# Minibinder design against SarZ

The target was the HTH-type transcriptional regulator SarZ from Bacilli.

Target sequence: MTLANQLCFSVYHASRLFIKFYQQALQPFALTYPQYLVLLALWEEDRQPLHALGEQLDFGSNTLTPLLKRMENKGWLTRQLGSSDHRQLIIQLTEKGRASKTAIFQAIRLCVTQQNIDPERYQSTLKQNHELIATLEKMLD

Starting binder sequence: QKSEKEVYEEVYKKFLKEFEEALKSFRIIRKHSNKDDPGLPSEEEYAKFLREGYGKELAREIRRRLQ

Computed backbone of the complex, before any changes:
């Protein structure tokens, strides 16, 4: 196997394992990992148009629309037509969605990071991953 | 500089505050959720999860600060 293929498969495998750890921590909240990503985006900037959220998360509309409907049905967020642009759905957190950040972050922290991850190695890996992402993005331009 | 006892008390106080904030956040989730949702733990089950997690973290964080 080539060195390039080894890196590709390694990143893929790590991504799957990371998602698995997050799904264990998210189970008490009845959230999937993609739903958690939506909450992450809205905790950073609430009241986003649907298409902006889709671009930020790299979700197609065929994936995002039913996902948001399920989250709305469970009371995490609302979907509302924009008052100035009625063609745009605005996605906004409910009280439940807004207030849940601390409980969810602590569950993730305690579940995922209890694996005795060396903080220096964690930061080094994060930095290298950011550099890889930037390189790949440049290659796709 | 700081004694072991002082470091212990600081870490314990910090973790107790974080525990209380997480539990308060979870109570709001429960308040706005269906009582019969089988996927949501009770407040007591969530509190037990937090106590076990913070218990494991306590010794580790104290050692880190005393390095």
């Amino acid at each position: 196997m080539t060195l390039a293929n080894q890196l590709c498969f390694s990143v893929y495998h790590a991504s799957r394992l990371f998602i698995k750890f997050y799904q264990q921590a998210l189970q008490p909240f009845a959230l999937t990992y993609p739903q958690y990503l939506v909450l992450l985006a809205l905790w950073e900037e609430d009241r986003q148009p649907l298409h902006a959220l889709g671009e930020q998360l790299d979700f197609g509309s065929n994936t995002l629309t039913p996902l948001l409907k399920r989250m709305e049905n469970k009371g995490w967020l609302t979907r509302q037509l924009g008052s100035s642009d009625h063609r745009q759905l605005i996605i906004q957190l409910t009280e439940k969605g807004r207030a849940s950040k601390t409980a969810i972050f602590q569950a993730i922290r305690l579940c995922v990071t209890q694996q005795n991850i060396d903080p220096e190695r964690y930061q080094s890996t994060l930095k290298q991953n950011h550099e890889l992402i930037a390189t790949l993005e440049k290659m796709l331009d | 500089q700081k004694s072991e006892k002082e470091v212990y008390e600081e870490v314990y106080k910090k973790f107790l505050k974080e525990f209380e904030e997480a539990l308060k956040s979870f109570r709001i989730i429960r308040k706005h959720s269906n009582k019969d949702d089988p996927g949501l733990p009770s407040e007591e089950e969530y509190a037990k999860f937090l106590r076990e997690g913070y218990g494991k973290e306590l010794a580790r964080e104290i050692r880190r600060r005393l390095q």

All structures and binding effects here were computed, and would need experiments to confirm them.

## The binder's helices opposite target Ala103, Arg109 and Leu110

Modeling suggested that, upon the paired swaps Phe15→Gln and Leu50→Tyr, the starting binder lost much of its affinity for the target. Phe15, on the binder's first helix, had only grazed target Arg109, while Leu50, on the second helix, had lightly brushed target Gln106 and Leu110. The variant could not be placed reliably on SarZ. Such faint contacts did not explain so large a loss, and neither swap could be blamed alone. The starting design remained the running best.

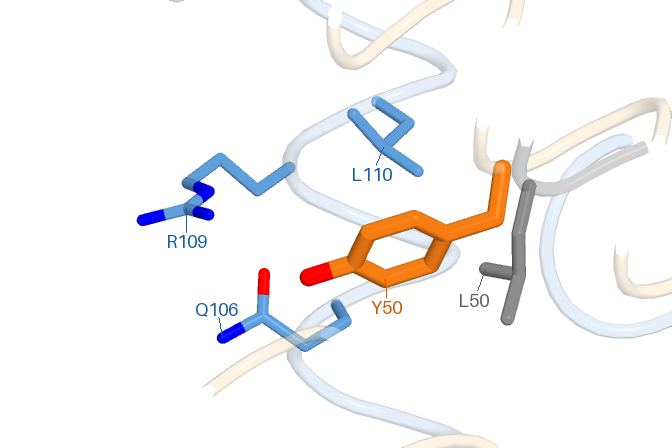
Leu50→Tyr beside target Gln106, Arg109 and Leu110, with the old side chain in gray, the new one in orange and the target's residues in blue. These views use one predicted model apiece and draw its polar contacts as dashes; the text counts only contacts that most of the models share.

When Glu18→Leu was engineered into the binder, the target was predicted to find it a looser partner. Glu18, on the first helix, had formed a salt bridge with target Arg109, and with leucine there no dependable binding arrangement emerged. Leucine has no charge to offer an arginine, so the missing salt bridge was the likely cause. Glu18 stayed.

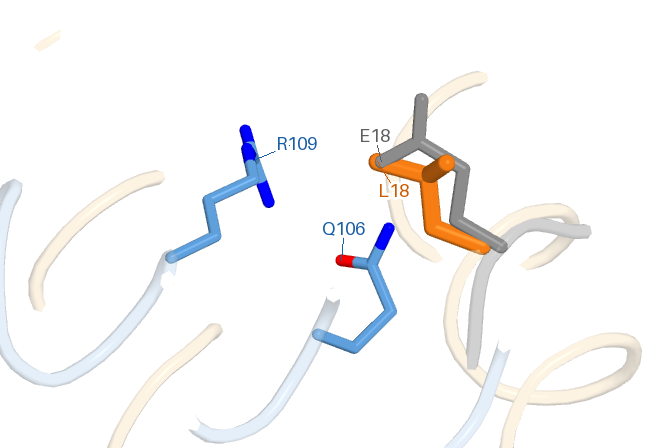
Glu18→Leu with target Gln106 and Arg109.

Binding was next computed for the Tyr46→Phe variant, and the result was a gain over the running best. On the second helix, Tyr46 had rested against target Ala103 and hydrogen-bonded to its backbone. Phenylalanine, which lacks the hydroxyl, gave up that bond but kept the packing and also reached target Phe29. A wholly nonpolar ring probably suited this patch better, since a hydroxyl must shed water to enter an interface and a hydrogen bond does not always repay that cost. This variant became the running best.

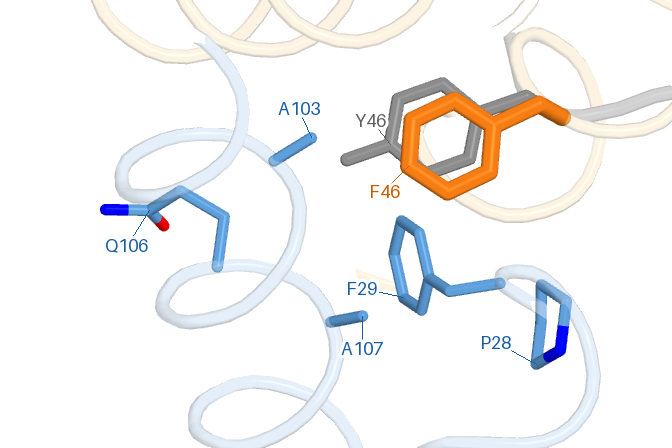
Tyr46→Phe among target Pro28, Phe29, Ala103, Gln106 and Ala107.

The modeled grip of the Gly53→Gln variant loosened sharply. Gly53, on the second helix, had been just within reach of target Leu110 and Gln114. Glutamine packed against Leu110, but binder Glu57 lost its salt bridge to target Arg109 and its contact with Thr113, and binder Phe46 traded target Ala103 for Pro28. Adding a side chain where there had been none may have pushed the helix out of position. The swap was dropped.

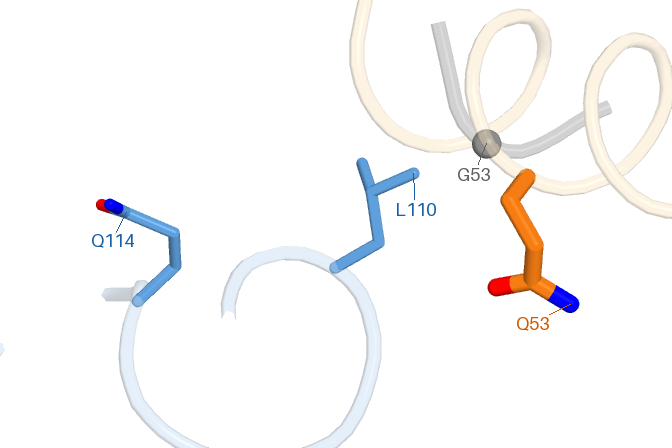
Gly53→Gln with target Leu110 and Gln114.

## The target's helical face, from Glu95 to Thr113

Upon Ile28→Val, modeling suggested, the binder retained about the same affinity. Ile28, on the first helix, had lain against target Ala99, and valine did likewise. Both are branched and nonpolar, and isoleucine's extra carbon apparently added little. The running best kept Ile28.

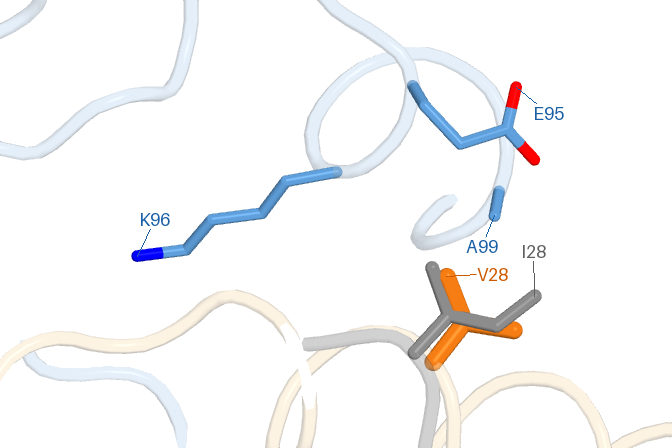
Ile28→Val with target Glu95, Lys96 and Ala99.

With Glu21→Tyr and Leu50→Glu built in together, the binder was predicted to be a far looser partner. Glu21, on the first helix, had only skimmed target Thr102, as Leu50 had skimmed target Leu110, and the variant had no trustworthy placement on SarZ. A charge near Leu110 could have been costly, or Leu50 could have been supporting the binder's own fold, which would also fit the first step. Leu50 was never changed alone, however, so the cause stayed open. Neither swap was kept.

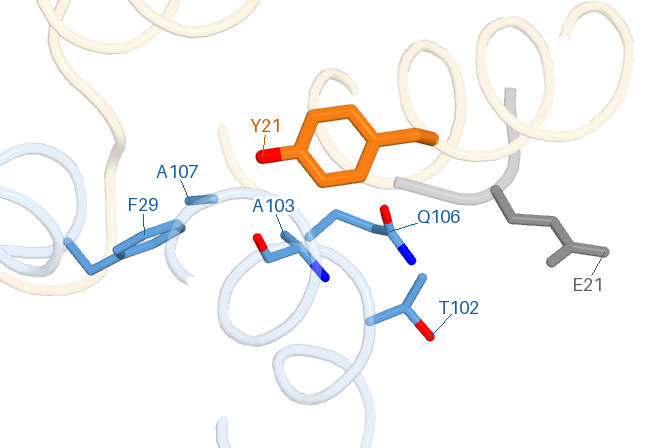
Glu21→Tyr, with the variant laid onto the earlier design's pose, near target Phe29, Thr102, Ala103, Gln106 and Ala107.

For the variant carrying Glu18→Leu and His32→Tyr, the computed result was a large loss relative to the running best. Glu18 had paired with target Arg109, and His32, at the end of the first helix, had leaned on target Glu95 and Lys96. The new complex was too uncertain for its contacts to be read. Glu18→Leu had already hurt alone, though in an earlier design, so the tyrosine's share of this loss was unclear. Both swaps were discarded.

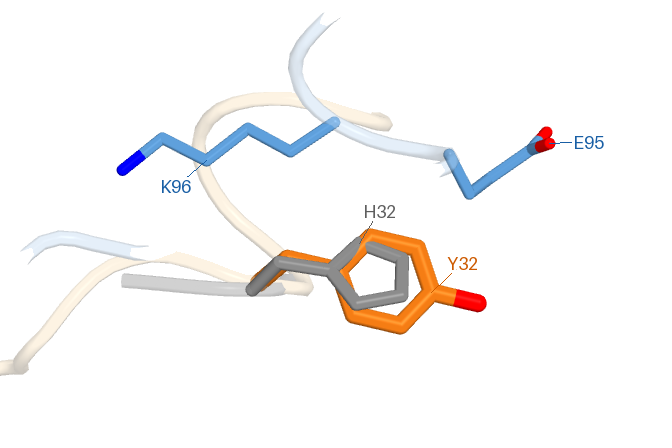
His32→Tyr with target Glu95 and Lys96.

The predicted grip of the Tyr54→Leu variant neither tightened nor loosened appreciably. Tyr54, on the second helix, had hydrogen-bonded to target Gln106 and packed against Leu110. Leucine preserved only the packing, and binder Glu57 lost touch with target Thr113. This suggested that the hydrogen bond was dispensable when a nonpolar side chain still covered Leu110. Tyr54 remained in the running best.

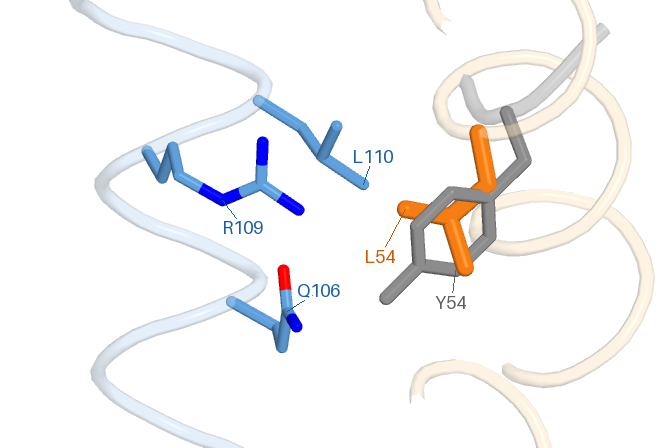
Tyr54→Leu with target Gln106, Arg109 and Leu110.

Modeling suggested that, upon Phe15→Tyr and Glu43→Val, the binder gained affinity. Tyr15 grazed target Arg109 just as phenylalanine had, and position 43, on the second helix, made no lasting contact with SarZ before or after. The contacts did not explain the gain, and neither swap was tested alone. Both were carried into the new running best.

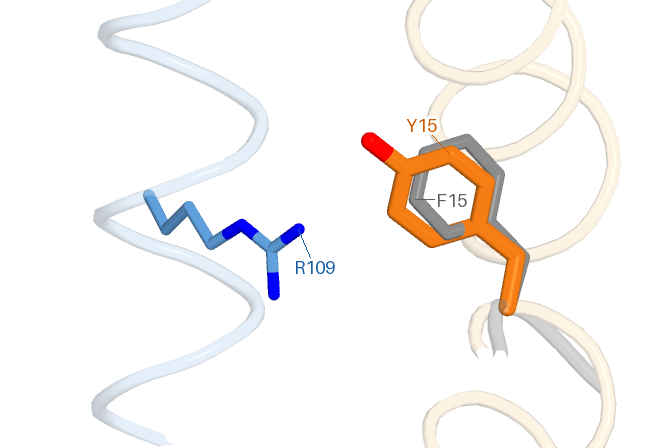
Phe15→Tyr with target Arg109.

## Target Pro28 and Phe29 and the adjoining surface

When Phe46→Leu was introduced, the target was predicted to find the binder a much looser partner. In the running best, the Phe46 ring had nestled among target Pro28, Phe29, Ala103 and Ala107, whereas the leucine variant found no convincing way to sit on SarZ. Leucine is also nonpolar, so the patch seemed to call for the size and flat face of a ring as well. Phe46 was retained.

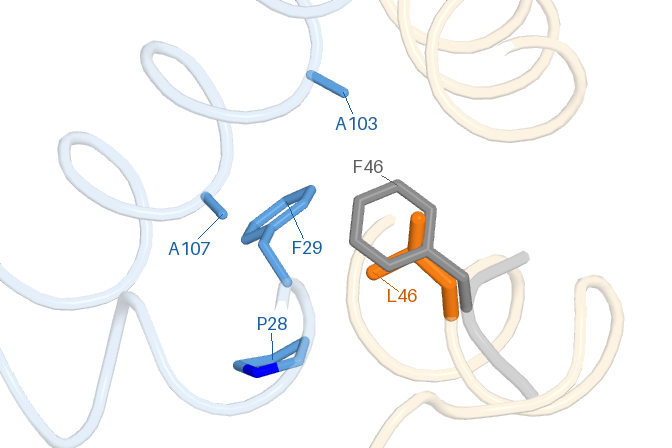
Phe46→Leu among target Pro28, Phe29, Ala103 and Ala107.

Binding was computed for Ala22→Leu combined with Gly39→Val, and the result was a large loss relative to the running best. Ala22, on the first helix, had sat against target Gln106, and Gly39, in the binder's loop, had marginal contact with target Gln27 and Pro28. No reliable complex was obtained. Leucine may have crowded the interface, or valine may have blocked a loop shape open to glycine, but this step could not separate the two. Neither went forward.

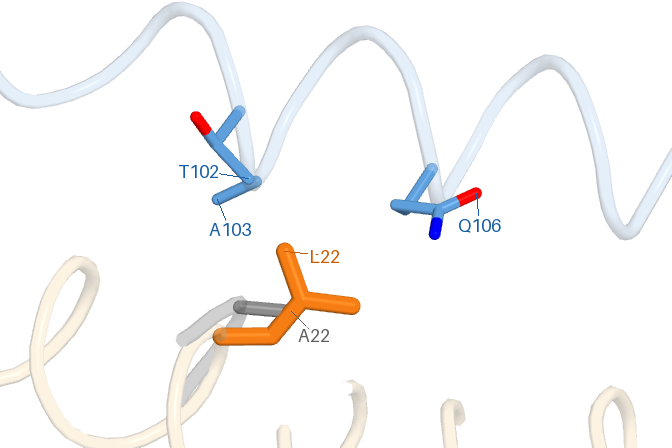
Ala22→Leu with target Thr102, Ala103 and Gln106.

The modeled grip of the Ile28→Tyr variant loosened greatly. Isoleucine had packed only against target Ala99, while tyrosine reached Glu95 and Lys96 as well, so the contacts alone did not account for the loss. Since valine had been tolerated, the position probably suited a compact aliphatic side chain better than a long ring with a polar tip. Touching more of the target was no guarantee of a better prediction, and Ile28 stayed.

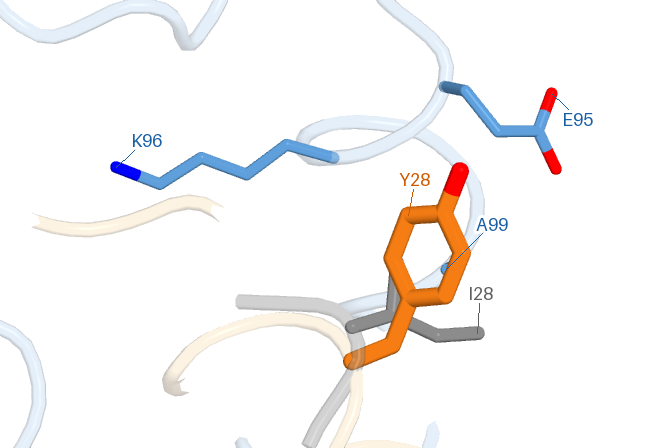
Ile28→Tyr with target Glu95, Lys96 and Ala99.

Upon Pro41→Trp, modeling indicated that the binder gained affinity. Pro41, in the loop, had rested on target Pro28. Tryptophan covered both Gln27 and Pro28, and its backbone hydrogen-bonded to that of Pro28. Binder Phe26 also came into contact with Pro28. The broad indole ring may have supplied useful packing, and replacing proline frees a backbone NH and relaxes the chain, which could have allowed the new bond. This variant became the running best.

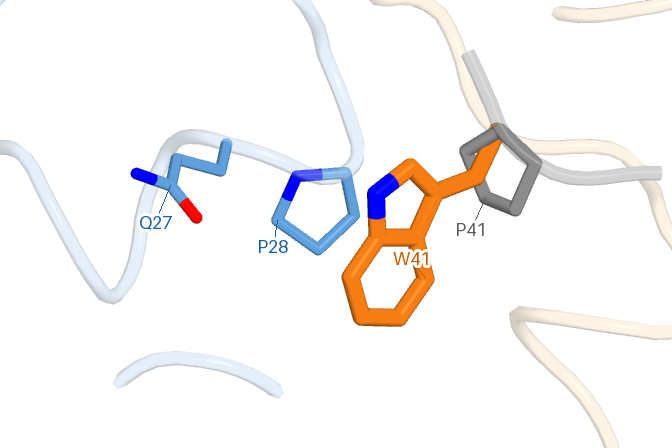
Pro41→Trp with target Gln27 and Pro28.

With Phe26→Tyr engineered in, the binder was predicted to be an essentially unchanged partner. Phe26, on the first helix, had packed against target Pro28 and Phe29. Tyrosine kept those contacts, reached target Ala103 and hydrogen-bonded to the Pro28 backbone. Binder Trp41, however, lost its own bond to Pro28 and its contact with Gln27, so the gains and losses plausibly canceled. The running best kept Phe26.

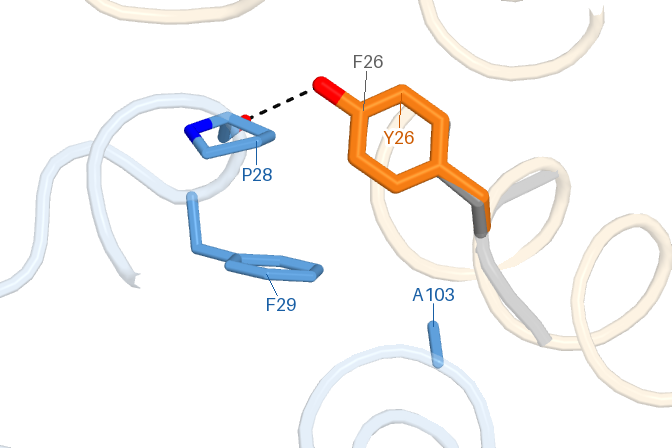
Phe26→Tyr with target Pro28, Phe29 and Ala103.

For the Phe49→Ala variant, computed binding was roughly at parity with the running best. Phe49, on the second helix, had lain across target Ala107, Leu110 and Cys111, while alanine made no persistent contact. Binder Phe46 also lost target Ala107, although binder Ile29 picked up target Trp76. That new contact may have compensated, or the ring may have contributed less than its packing implied. The swap was not adopted.

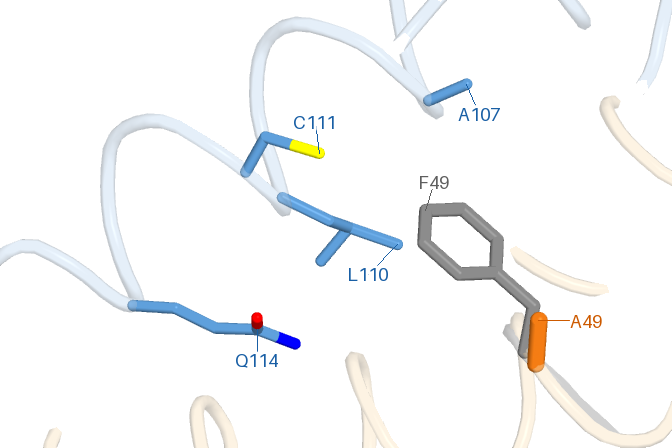
Phe49→Ala with target Ala107, Leu110, Cys111 and Gln114.

The predicted grip of the Phe46→His variant loosened sharply. Where phenylalanine had met target Pro28, Phe29, Ala103 and Ala107, histidine held only Phe29. Binder Phe26 also lost target Pro28, and binder Trp41 lost target Gln27. Histidine's ring is smaller and more polar, and together with the tyrosine and leucine results this pointed to a site that favored a full-sized, nonpolar aromatic ring. The swap was dropped.

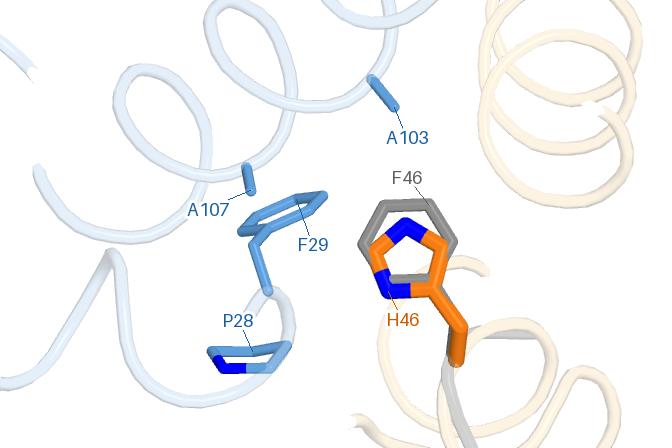
Phe46→His among target Pro28, Phe29, Ala103 and Ala107.

## The whole interface

The best design overall carried Phe15→Tyr, Pro41→Trp, Glu43→Val and Tyr46→Phe. It was predicted to bind far better than the starting design, and its interface was modeled with confidence.

Final binder sequence: QKSEKEVYEEVYKKYLKEFEEALKSFRIIRKHSNKDDPGLWSVEEFAKFLREGYGKELAREIRRRLQ

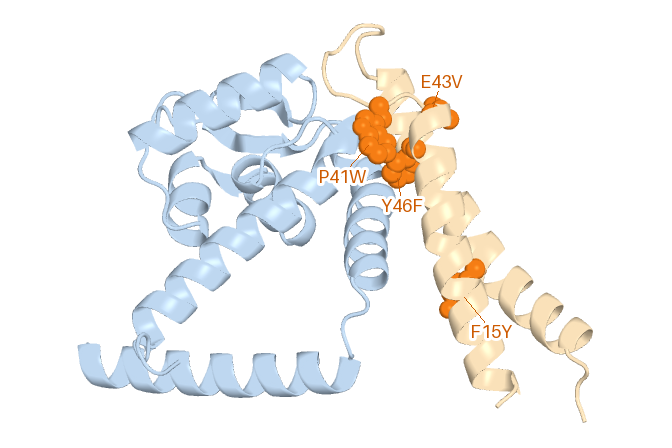
The final complex, with the target in pale blue, the binder in pale orange and the side chains that differ from the start as orange spheres.

The predictions favored aromatic packing around target Pro28 and Phe29. Binder position 46 did best with phenylalanine, less well with tyrosine and poorly with leucine or histidine. Tryptophan was preferred to proline at 41, and either phenylalanine or tyrosine served at 26. Opposite target Arg109, the predictions favored glutamate at binder position 18. Binder Glu57 also paired with that arginine, though it was never swapped. Tyr15 and Val43 in the binder were supported only as a pair.

Other binder positions had more latitude: 28 accepted isoleucine or valine, 54 tyrosine or leucine, and 49 even alanine. Binder Ser25 hydrogen-bonded to the target backbone at Ala99 and Ala103, binder Ile29 and Leu40 packed against target Phe29, and binder Ser33 and Asp37 engaged target Lys96 and Lys74 respectively, but their importance went untested.

The predictions argued against tyrosine at binder position 28, glutamine in place of Gly53 and leucine in place of Glu18. They also gave reason for caution at binder Glu21, Ala22, His32, Gly39 and Leu50, although the losses there came only from paired swaps.